Engineer: The surface this nanobody covers is a stretch of strands and adjoining loops on a DUF6482 family protein from Pseudomonas aeruginosa.

The target sequence: MNMQDLAGRVQAGHIDALHLVSLEGGIYVLEAQMGGRAYPVEDDLGQPVSLRSVEHARQVLRGLDRVPVSLVS

The starting nanobody: QVQLVESGGGLVQAGGSLRLSCAASGFTVSDNTMWWYRQAPGKEREWVAAIAPGSDKTWYADSVKGRFTISRDNAKNTVYLQMNSLKPEDTAVYYCNVTVVKGVGDVRKYWGQGTQVTVSA

Predicted structure:
Amino acid sequence: MNMQDLAGRVQAGHIDALHLVSLEGGIYVLEAQMGGRAYPVEDDLGQPVSLRSVEHARQVLRGLDRVPVSLVS
Amino acid sequence: QVQLVESGGGLVQAGGSLRLSCAASGFTVSDNTMWWYRQAPGKEREWVAAIAPGSDKTWYADSVKGRFTISRDNAKNTVYLQMNSLKPEDTAVYYCNVTVVKGVGDVRKYWGQGTQVTVSA
């Protein structure tokens, strides 16, 4: 699912949580927990969303505060 | 207990092929997003390929698209990375990775020990 689909699914109550999965070098992959499984969230090009900072993550996740967000290292 | 064991790395000439395996235990590979990452000397670890739970949805980094193929064998609980048309730039330690959901907002990240791939010019 891309970010637009994610926003719709969050609004519909289908997303249990979001995870910022930490990689080395301050890079994070965004995953959505749905139905007890974790899925990568895609950008507009169909690639897994990679985030370079906490500020970038906050901007990307604006309006998705209905679901808990956890940092996974 | 979750365990990931990579194998199949080695030395190969440019243009060659290798198939990496990631044998998993303690969870079911088809129920989880499985990832391959790599780390070259002096560089950050980067994702290479991923495969979604329960489906054939796959992702590839631009640098490997068209050359690498991720797959799984559910009966063997194993994930593969077929690497074709290898380049010296593909030289790295390759890791498989999973994020296992334990509960709402409760997840654990697991890595294998890695397998070395060296591509000579």

How do they meet?

Analyst: All the structures and binding outcomes here come from a model, and none is measured. Numbering is sequential along each chain, not by an antibody scheme. The binder's CDR1 and CDR2 cover the target from Arg37 to Pro48, CDR3 lies across the strands bearing His19, Val21 and Gln33, and the framework reaches Leu23 and Glu24. Each candidate is compared with the parent, the best design so far, and an edit is kept only if it improves on it.

Engineer: Take isoleucine in place of Pro53, the CDR2 residue resting against the target's Arg37 and Tyr39.

Analyst: That is predicted to weaken binding greatly, so the parent stays. Isoleucine touches the same residues, and the contacts don't explain the loss. Its branch next to the backbone may suit this loop poorly.

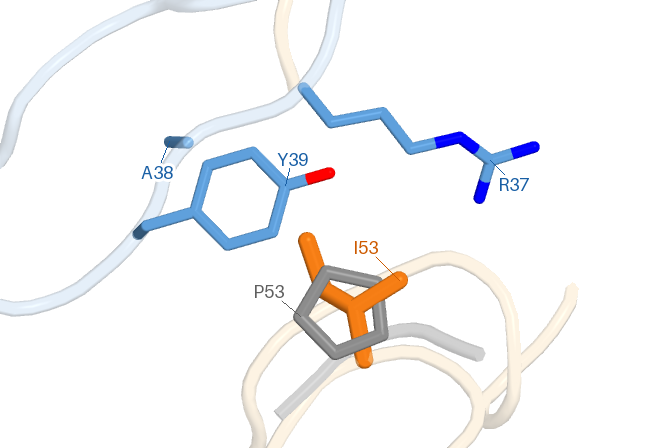
Isoleucine in place of Pro53 near the target's Arg37, Ala38 and Tyr39, with the old side chain gray, the new one orange and target residues blue. In every panel, a dashed line is a polar contact in that particular model; the description keeps to bonds found in a majority of the models.

Engineer: In CDR3, Thr99 only grazes the target's Val21 and Glu31. What about arginine there?

Analyst: The edit is expected to enhance affinity, and this candidate becomes the parent. Arg99 lies against Val21 and forms a salt bridge with Glu31, although the binder's Trp35 and Asp62 lose hydrogen bonds to Glu31 and Gln47, respectively. The longer side chain probably fills space that threonine leaves open.

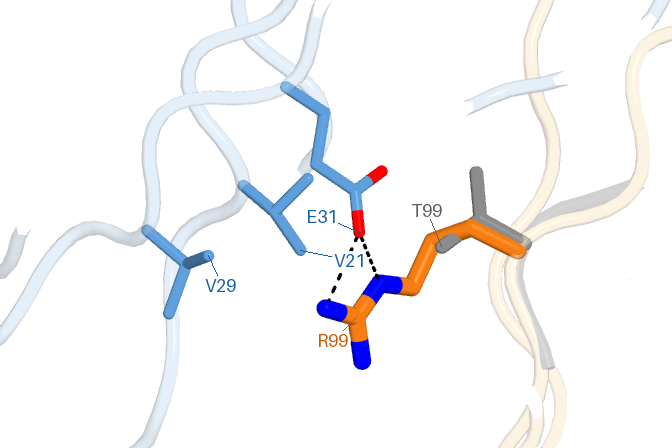
Arginine in place of Thr99, with the target's Val21, Val29 and Glu31.

Engineer: And isoleucine in place of Val104, the CDR3 residue touching the target's Asp16?

Analyst: Predicted binding hardly changes, so valine stays. Isoleucine also meets Asp16, and a charged loop-side neighbor like this presumably offers little to an extra methyl group.

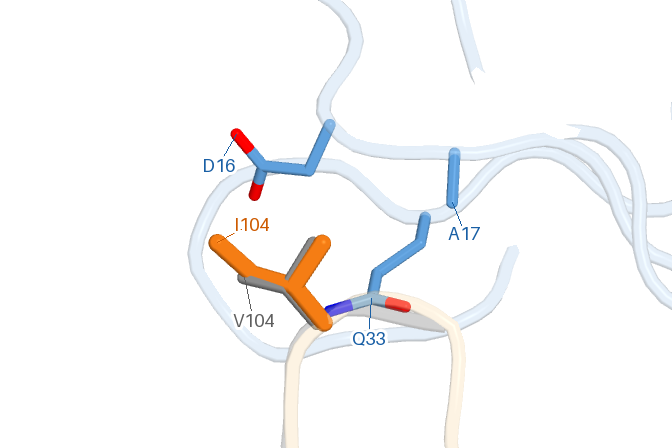
Isoleucine in place of Val104, with the target's Asp16, Ala17 and Gln33.

Engineer: Arg99 sits on the target's Val21 and pairs with Glu31. Suppose tyrosine takes its place.

Analyst: Affinity is expected to be sharply reduced, and arginine remains. Tyrosine touches Val21 and Val72 but loses Glu31, while the binder's Gly105 loses a backbone hydrogen bond to the target's Ser70. The large, rigid ring may be unable to settle where arginine does.

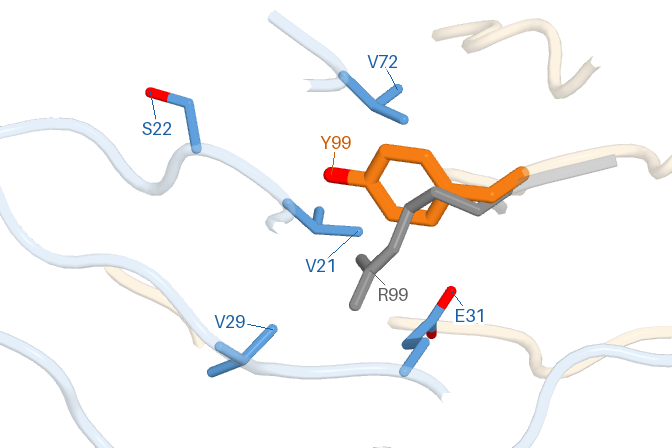
Tyrosine in place of Arg99, with the target's Val21, Ser22, Val29, Glu31 and Val72.

Engineer: What does lysine do in place of Trp35, whose ring in CDR1 covers the target's Val29, Pro40 and Pro48?

Analyst: It is predicted to weaken binding severely and is dropped. The model cannot place this candidate with confidence, so no new contacts can be described. A thin, charged chain is probably a poor substitute for a broad ring on that nonpolar patch.

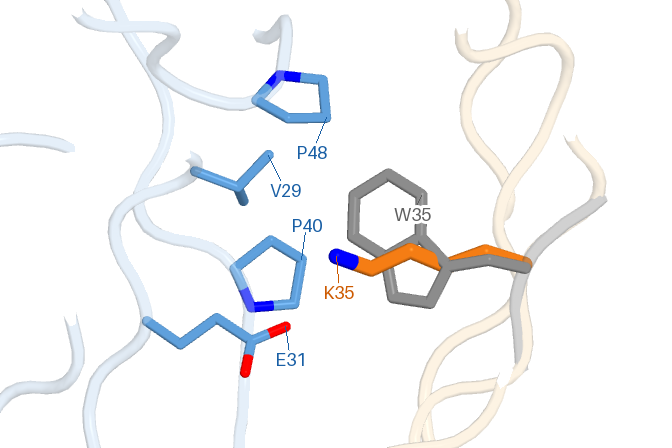
Lysine in place of Trp35, laid onto the parent's pose, with the target's Val29, Glu31, Pro40 and Pro48.

Engineer: Val101 in CDR3 nestles among the target's Gln33, Gly36, Arg37 and Ala38. How does tyrosine fare there?

Analyst: Tyrosine is expected to reduce affinity, so the parent keeps valine. The ring retains only Gln33 and Gly36. The binder's Gly103 and Gly105 also lose their backbone hydrogen bonds to Gln33, and Val104 leaves Asp16, which suggests that the bulk pushes the loop away.

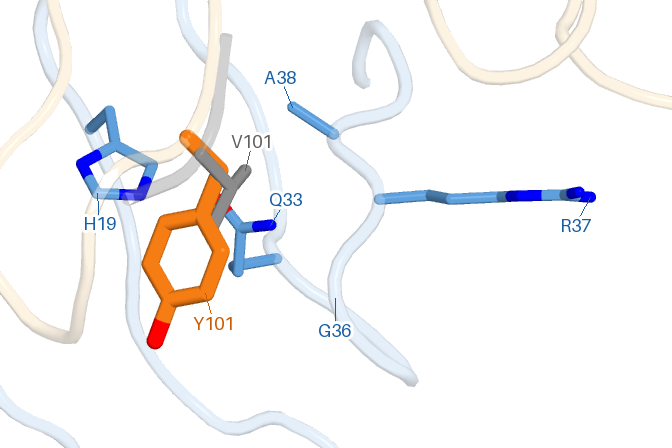
Tyrosine in place of Val101, with the target's His19, Gln33, Gly36, Arg37 and Ala38.

Engineer: What about leucine in place of Arg99, with its contact to the target's Val21 and salt bridge to Glu31?

Analyst: Affinity is expected to stay about level, and the parent stands. Leucine cannot form the salt bridge, but it lies against His19, Val21, Glu31 and Val72. The binder's Glu44 also gains a salt bridge with the target's Arg52. These gains may offset the loss, so a positive charge seems optional here.

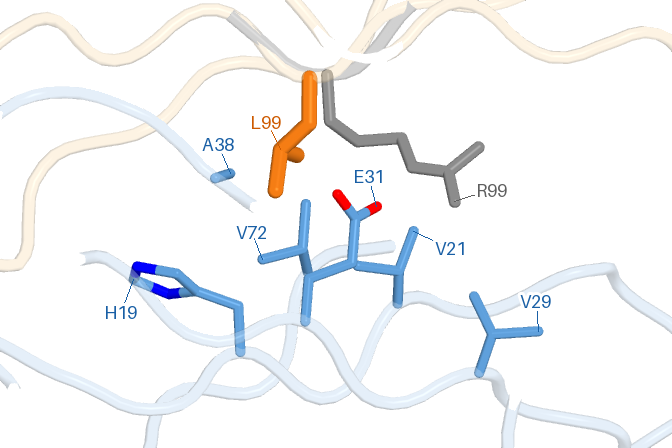
Leucine in place of Arg99, with the target's His19, Val21, Val29, Glu31, Ala38 and Val72.

Engineer: Trp59 in CDR2 lies over the target's Pro40, Glu42 and Pro48, hydrogen bonding to Glu42 and the Gly46 backbone. What happens with valine?

Analyst: The edit is predicted to weaken binding drastically, and tryptophan stays. No reliable pose emerges. Valine has neither the reach to span those prolines nor a side-chain hydrogen bond donor, and either lack could matter.

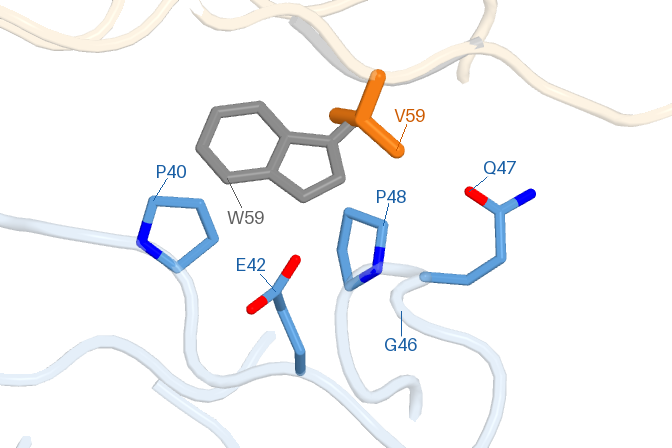
Valine in place of Trp59, laid onto the parent's pose, with the target's Pro40, Glu42, Gly46, Gln47 and Pro48.

Engineer: Consider isoleucine in place of Arg99, again starting from its contacts with the target's Val21 and Glu31.

Analyst: This one is expected to reduce affinity and is set aside. Isoleucine touches both, without a salt bridge, and the binder's Trp35 loses the target's Val29. Since leucine is tolerated, shape is the likelier cause: isoleucine, like the original threonine, branches right beside the backbone.

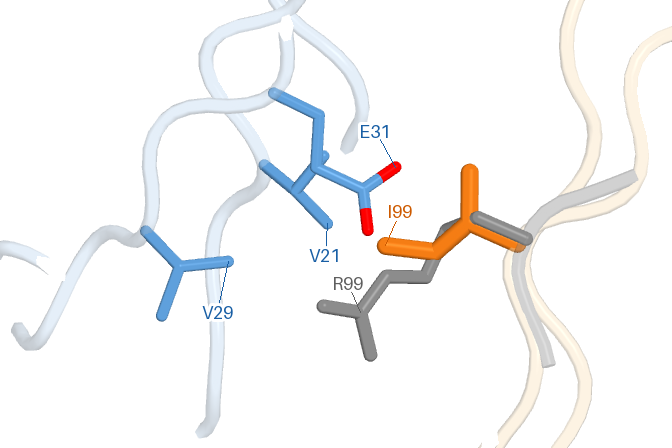
Isoleucine in place of Arg99, with the target's Val21, Val29 and Glu31.

Engineer: How about leucine in place of Pro53, against the target's Arg37 and Tyr39?

Analyst: Binding is predicted to be much the same, so proline remains. Leucine keeps both contacts, though the binder's Thr33 loses its hydrogen bond to the Ala38 backbone. Proline itself appears dispensable, and leucine may fit better than isoleucine because it branches farther out.

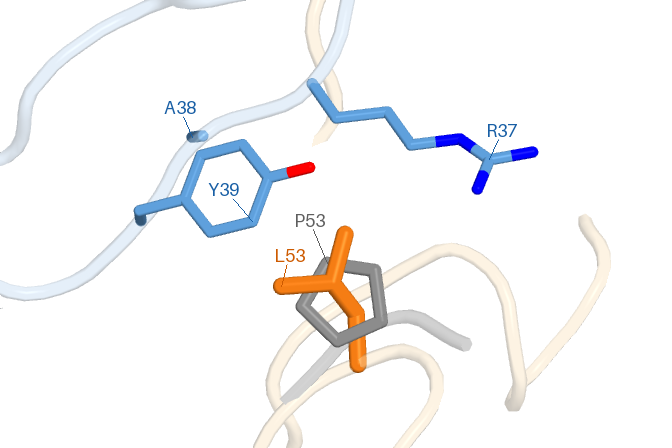
Leucine in place of Pro53, with the target's Arg37, Ala38 and Tyr39.

Engineer: The backbone of Gly105 in CDR3 hydrogen bonds to the target's Gln33 and Ser70. What if it becomes arginine?

Analyst: No real shift in affinity is expected, and the edit is not kept. Arginine loses those bonds and merely brushes Pro68 and Ser70, while the binder's Val104 leaves Asp16. This part of the loop may contribute little.

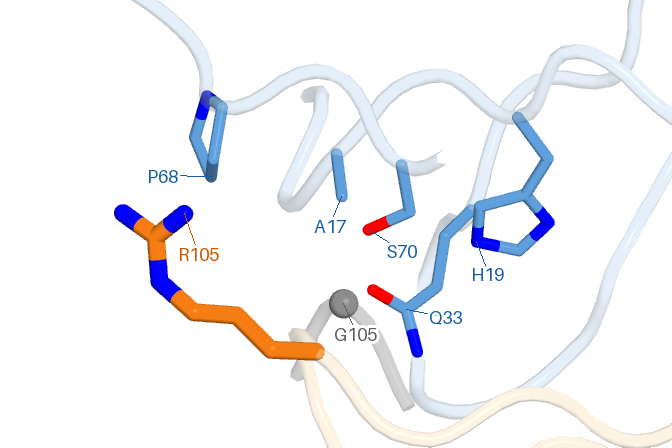
Arginine in place of Gly105, with the target's Ala17, His19, Gln33, Pro68 and Ser70.

Engineer: And alanine in place of Gly105, with those same backbone bonds to begin with?

Analyst: The prediction is again essentially unchanged, so glycine stays. Alanine keeps the bond to Gln33 and touches Pro68, but the bond to Ser70 goes, as does Val104's contact with Asp16. The position seems to accept small and large side chains without profiting from either.

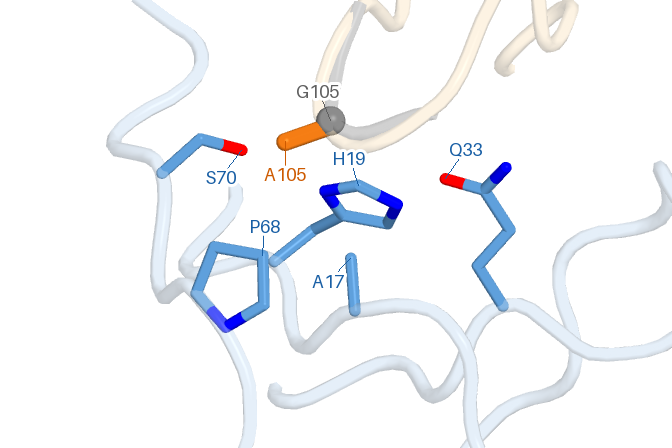
Alanine in place of Gly105, with the target's Ala17, His19, Gln33, Pro68 and Ser70.

Engineer: Lys109 in CDR3 touches the target's Ser73 and hydrogen bonds to the backbones of Ser22 and Ser73. What does glutamine do there?

Analyst: It is predicted to strengthen binding, making this the new parent. Gln109 keeps only the bond to Ser22. Elsewhere, the binder's Trp35 regains its hydrogen bond to Glu31 and Arg99 packs against that glutamate, though Glu44 leaves the target's Gly25. The benefit may be indirect, with a shorter, neutral side chain letting its neighbors settle.

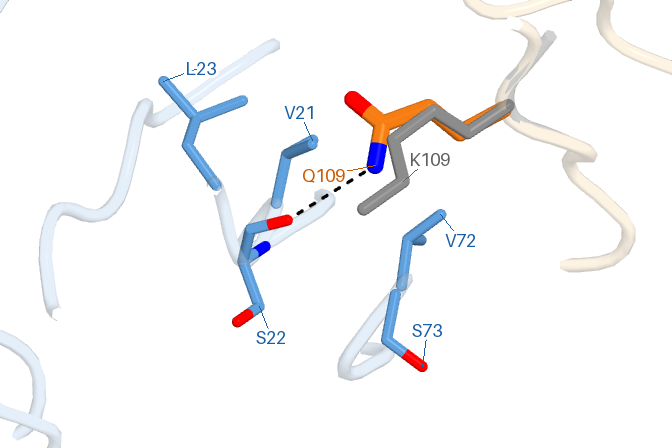
Glutamine in place of Lys109, with the target's Val21, Ser22, Leu23, Val72 and Ser73.

Engineer: On this parent, Val104 still touches the target's Asp16. How does isoleucine compare now?

Analyst: Expected affinity barely moves, and valine is retained. Isoleucine keeps the Asp16 contact, and the binder's Glu44 gains a salt bridge with the target's Arg52 to no evident benefit. As before, the extra carbon seems to find nothing useful.

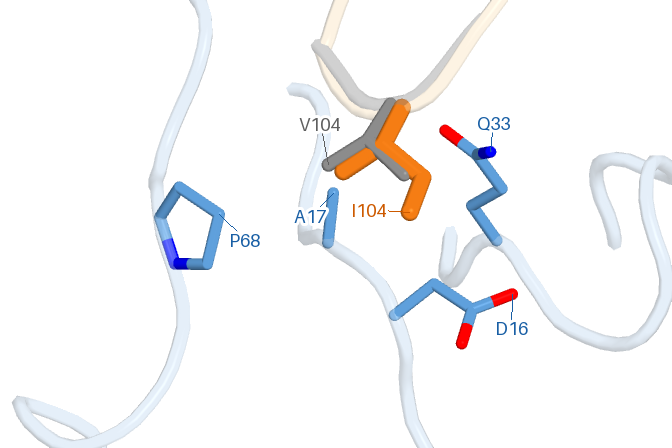
Isoleucine in place of Val104, with the target's Asp16, Ala17, Gln33 and Pro68.

Engineer: Arg99 now lies against the target's Val21 and Glu31 and keeps its salt bridge. What about histidine?

Analyst: The two are predicted to bind about equally, so arginine stays. Histidine touches both residues and hydrogen bonds to Glu31, while the binder's Trp35 loses its own bond there. Unlike tyrosine, this smaller ring engages Glu31, which may explain why it is tolerated.

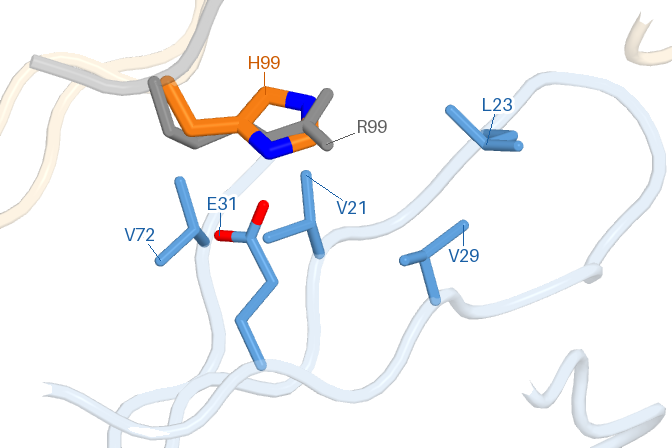
Histidine in place of Arg99, with the target's Val21, Leu23, Val29, Glu31 and Val72.

Engineer: Take serine in place of Gly103, whose backbone in CDR3 hydrogen bonds to the target's Gln33.

Analyst: That leaves predicted binding roughly where it is, and the parent is unchanged. Serine makes only glancing contact with Gln33, so the lost bond is probably worth little by itself.

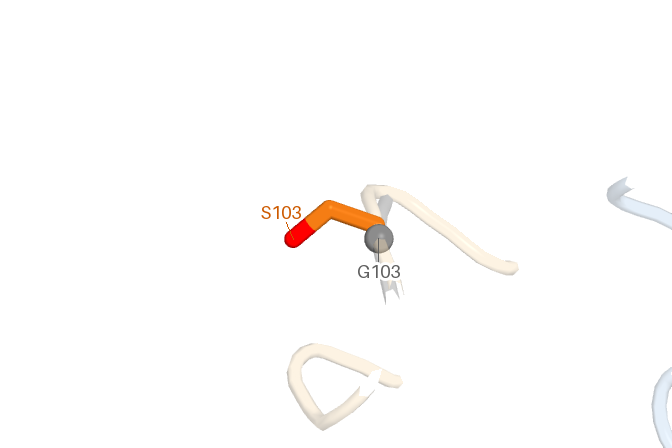
Serine in place of Gly103, with no target residue close enough to be drawn.

Engineer: Thr33 in CDR1 touches the target's Pro40 and hydrogen bonds to the Ala38 backbone. What does proline do there?

Analyst: Proline is expected to reduce affinity and is not adopted. It rests on Ala38 and Pro40 but cannot donate a hydrogen bond. The binder's Trp35 also loses Val29, and Val101 loses Gly36 and Arg37, so the disturbance seems to spread.

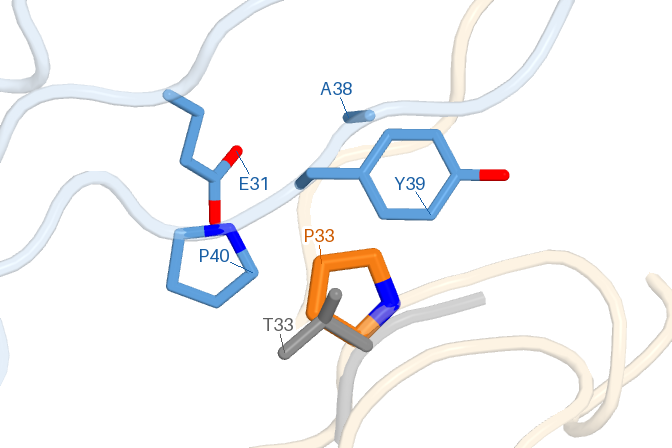
Proline in place of Thr33, with the target's Glu31, Ala38, Tyr39 and Pro40.

Engineer: And valine in place of Thr33, given the same contacts with the target's Ala38 and Pro40?

Analyst: Valine is predicted to weaken binding too, so threonine stays. It touches Tyr39 and Pro40 without bonding to Ala38, and the binder's Trp35 loses Val29 and its bond to Glu31. Valine is nearly threonine's shape, which points to the hydroxyl. However, the Leu53 candidate loses that Ala38 bond at no clear cost, so the disturbance of Trp35 may matter as much.

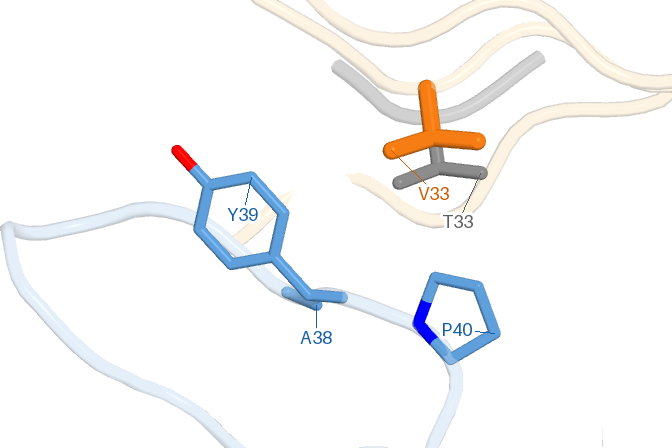
Valine in place of Thr33, with the target's Ala38, Tyr39 and Pro40.

Engineer: Which design comes out best overall?

Analyst: The one with arginine in place of Thr99 and glutamine in place of Lys109. It is predicted to bind far more strongly than the start, with a confidently modelled interface.

Its sequence: QVQLVESGGGLVQAGGSLRLSCAASGFTVSDNTMWWYRQAPGKEREWVAAIAPGSDKTWYADSVKGRFTISRDNAKNTVYLQMNSLKPEDTAVYYCNVRVVKGVGDVRQYWGQGTQVTVSA

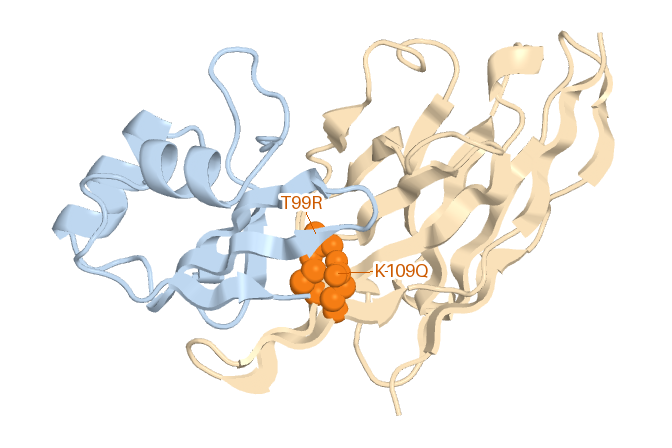
The final complex, with the target pale blue, the binder pale orange and the side chains that differ from the start as orange spheres.

Engineer: So what does this target want from a binder?

Analyst: The predictions favor broad aromatic rings at binder positions 35 and 59, covering the target's Val29, Pro40 and Pro48 and hydrogen bonding to Glu31 and Glu42. Beside them, they favor threonine's hydroxyl at 33 and a compact valine at 101. Position 99 does best with a side chain that reaches Val21 and Glu31 without branching beside the backbone: arginine, leucine or histidine. At 109, neutral glutamine is preferred to lysine, while 103 to 105 are indifferent to the edits tried.

The salt bridges from the binder's Asp31, Arg45 and Lys57 to the target's Arg37, Glu24 and Glu42 persist, but no candidate tests them. The predictions argue against giving up either tryptophan, and against tyrosine at 99 or 101, isoleucine at 53 or 99, and proline or valine at 33.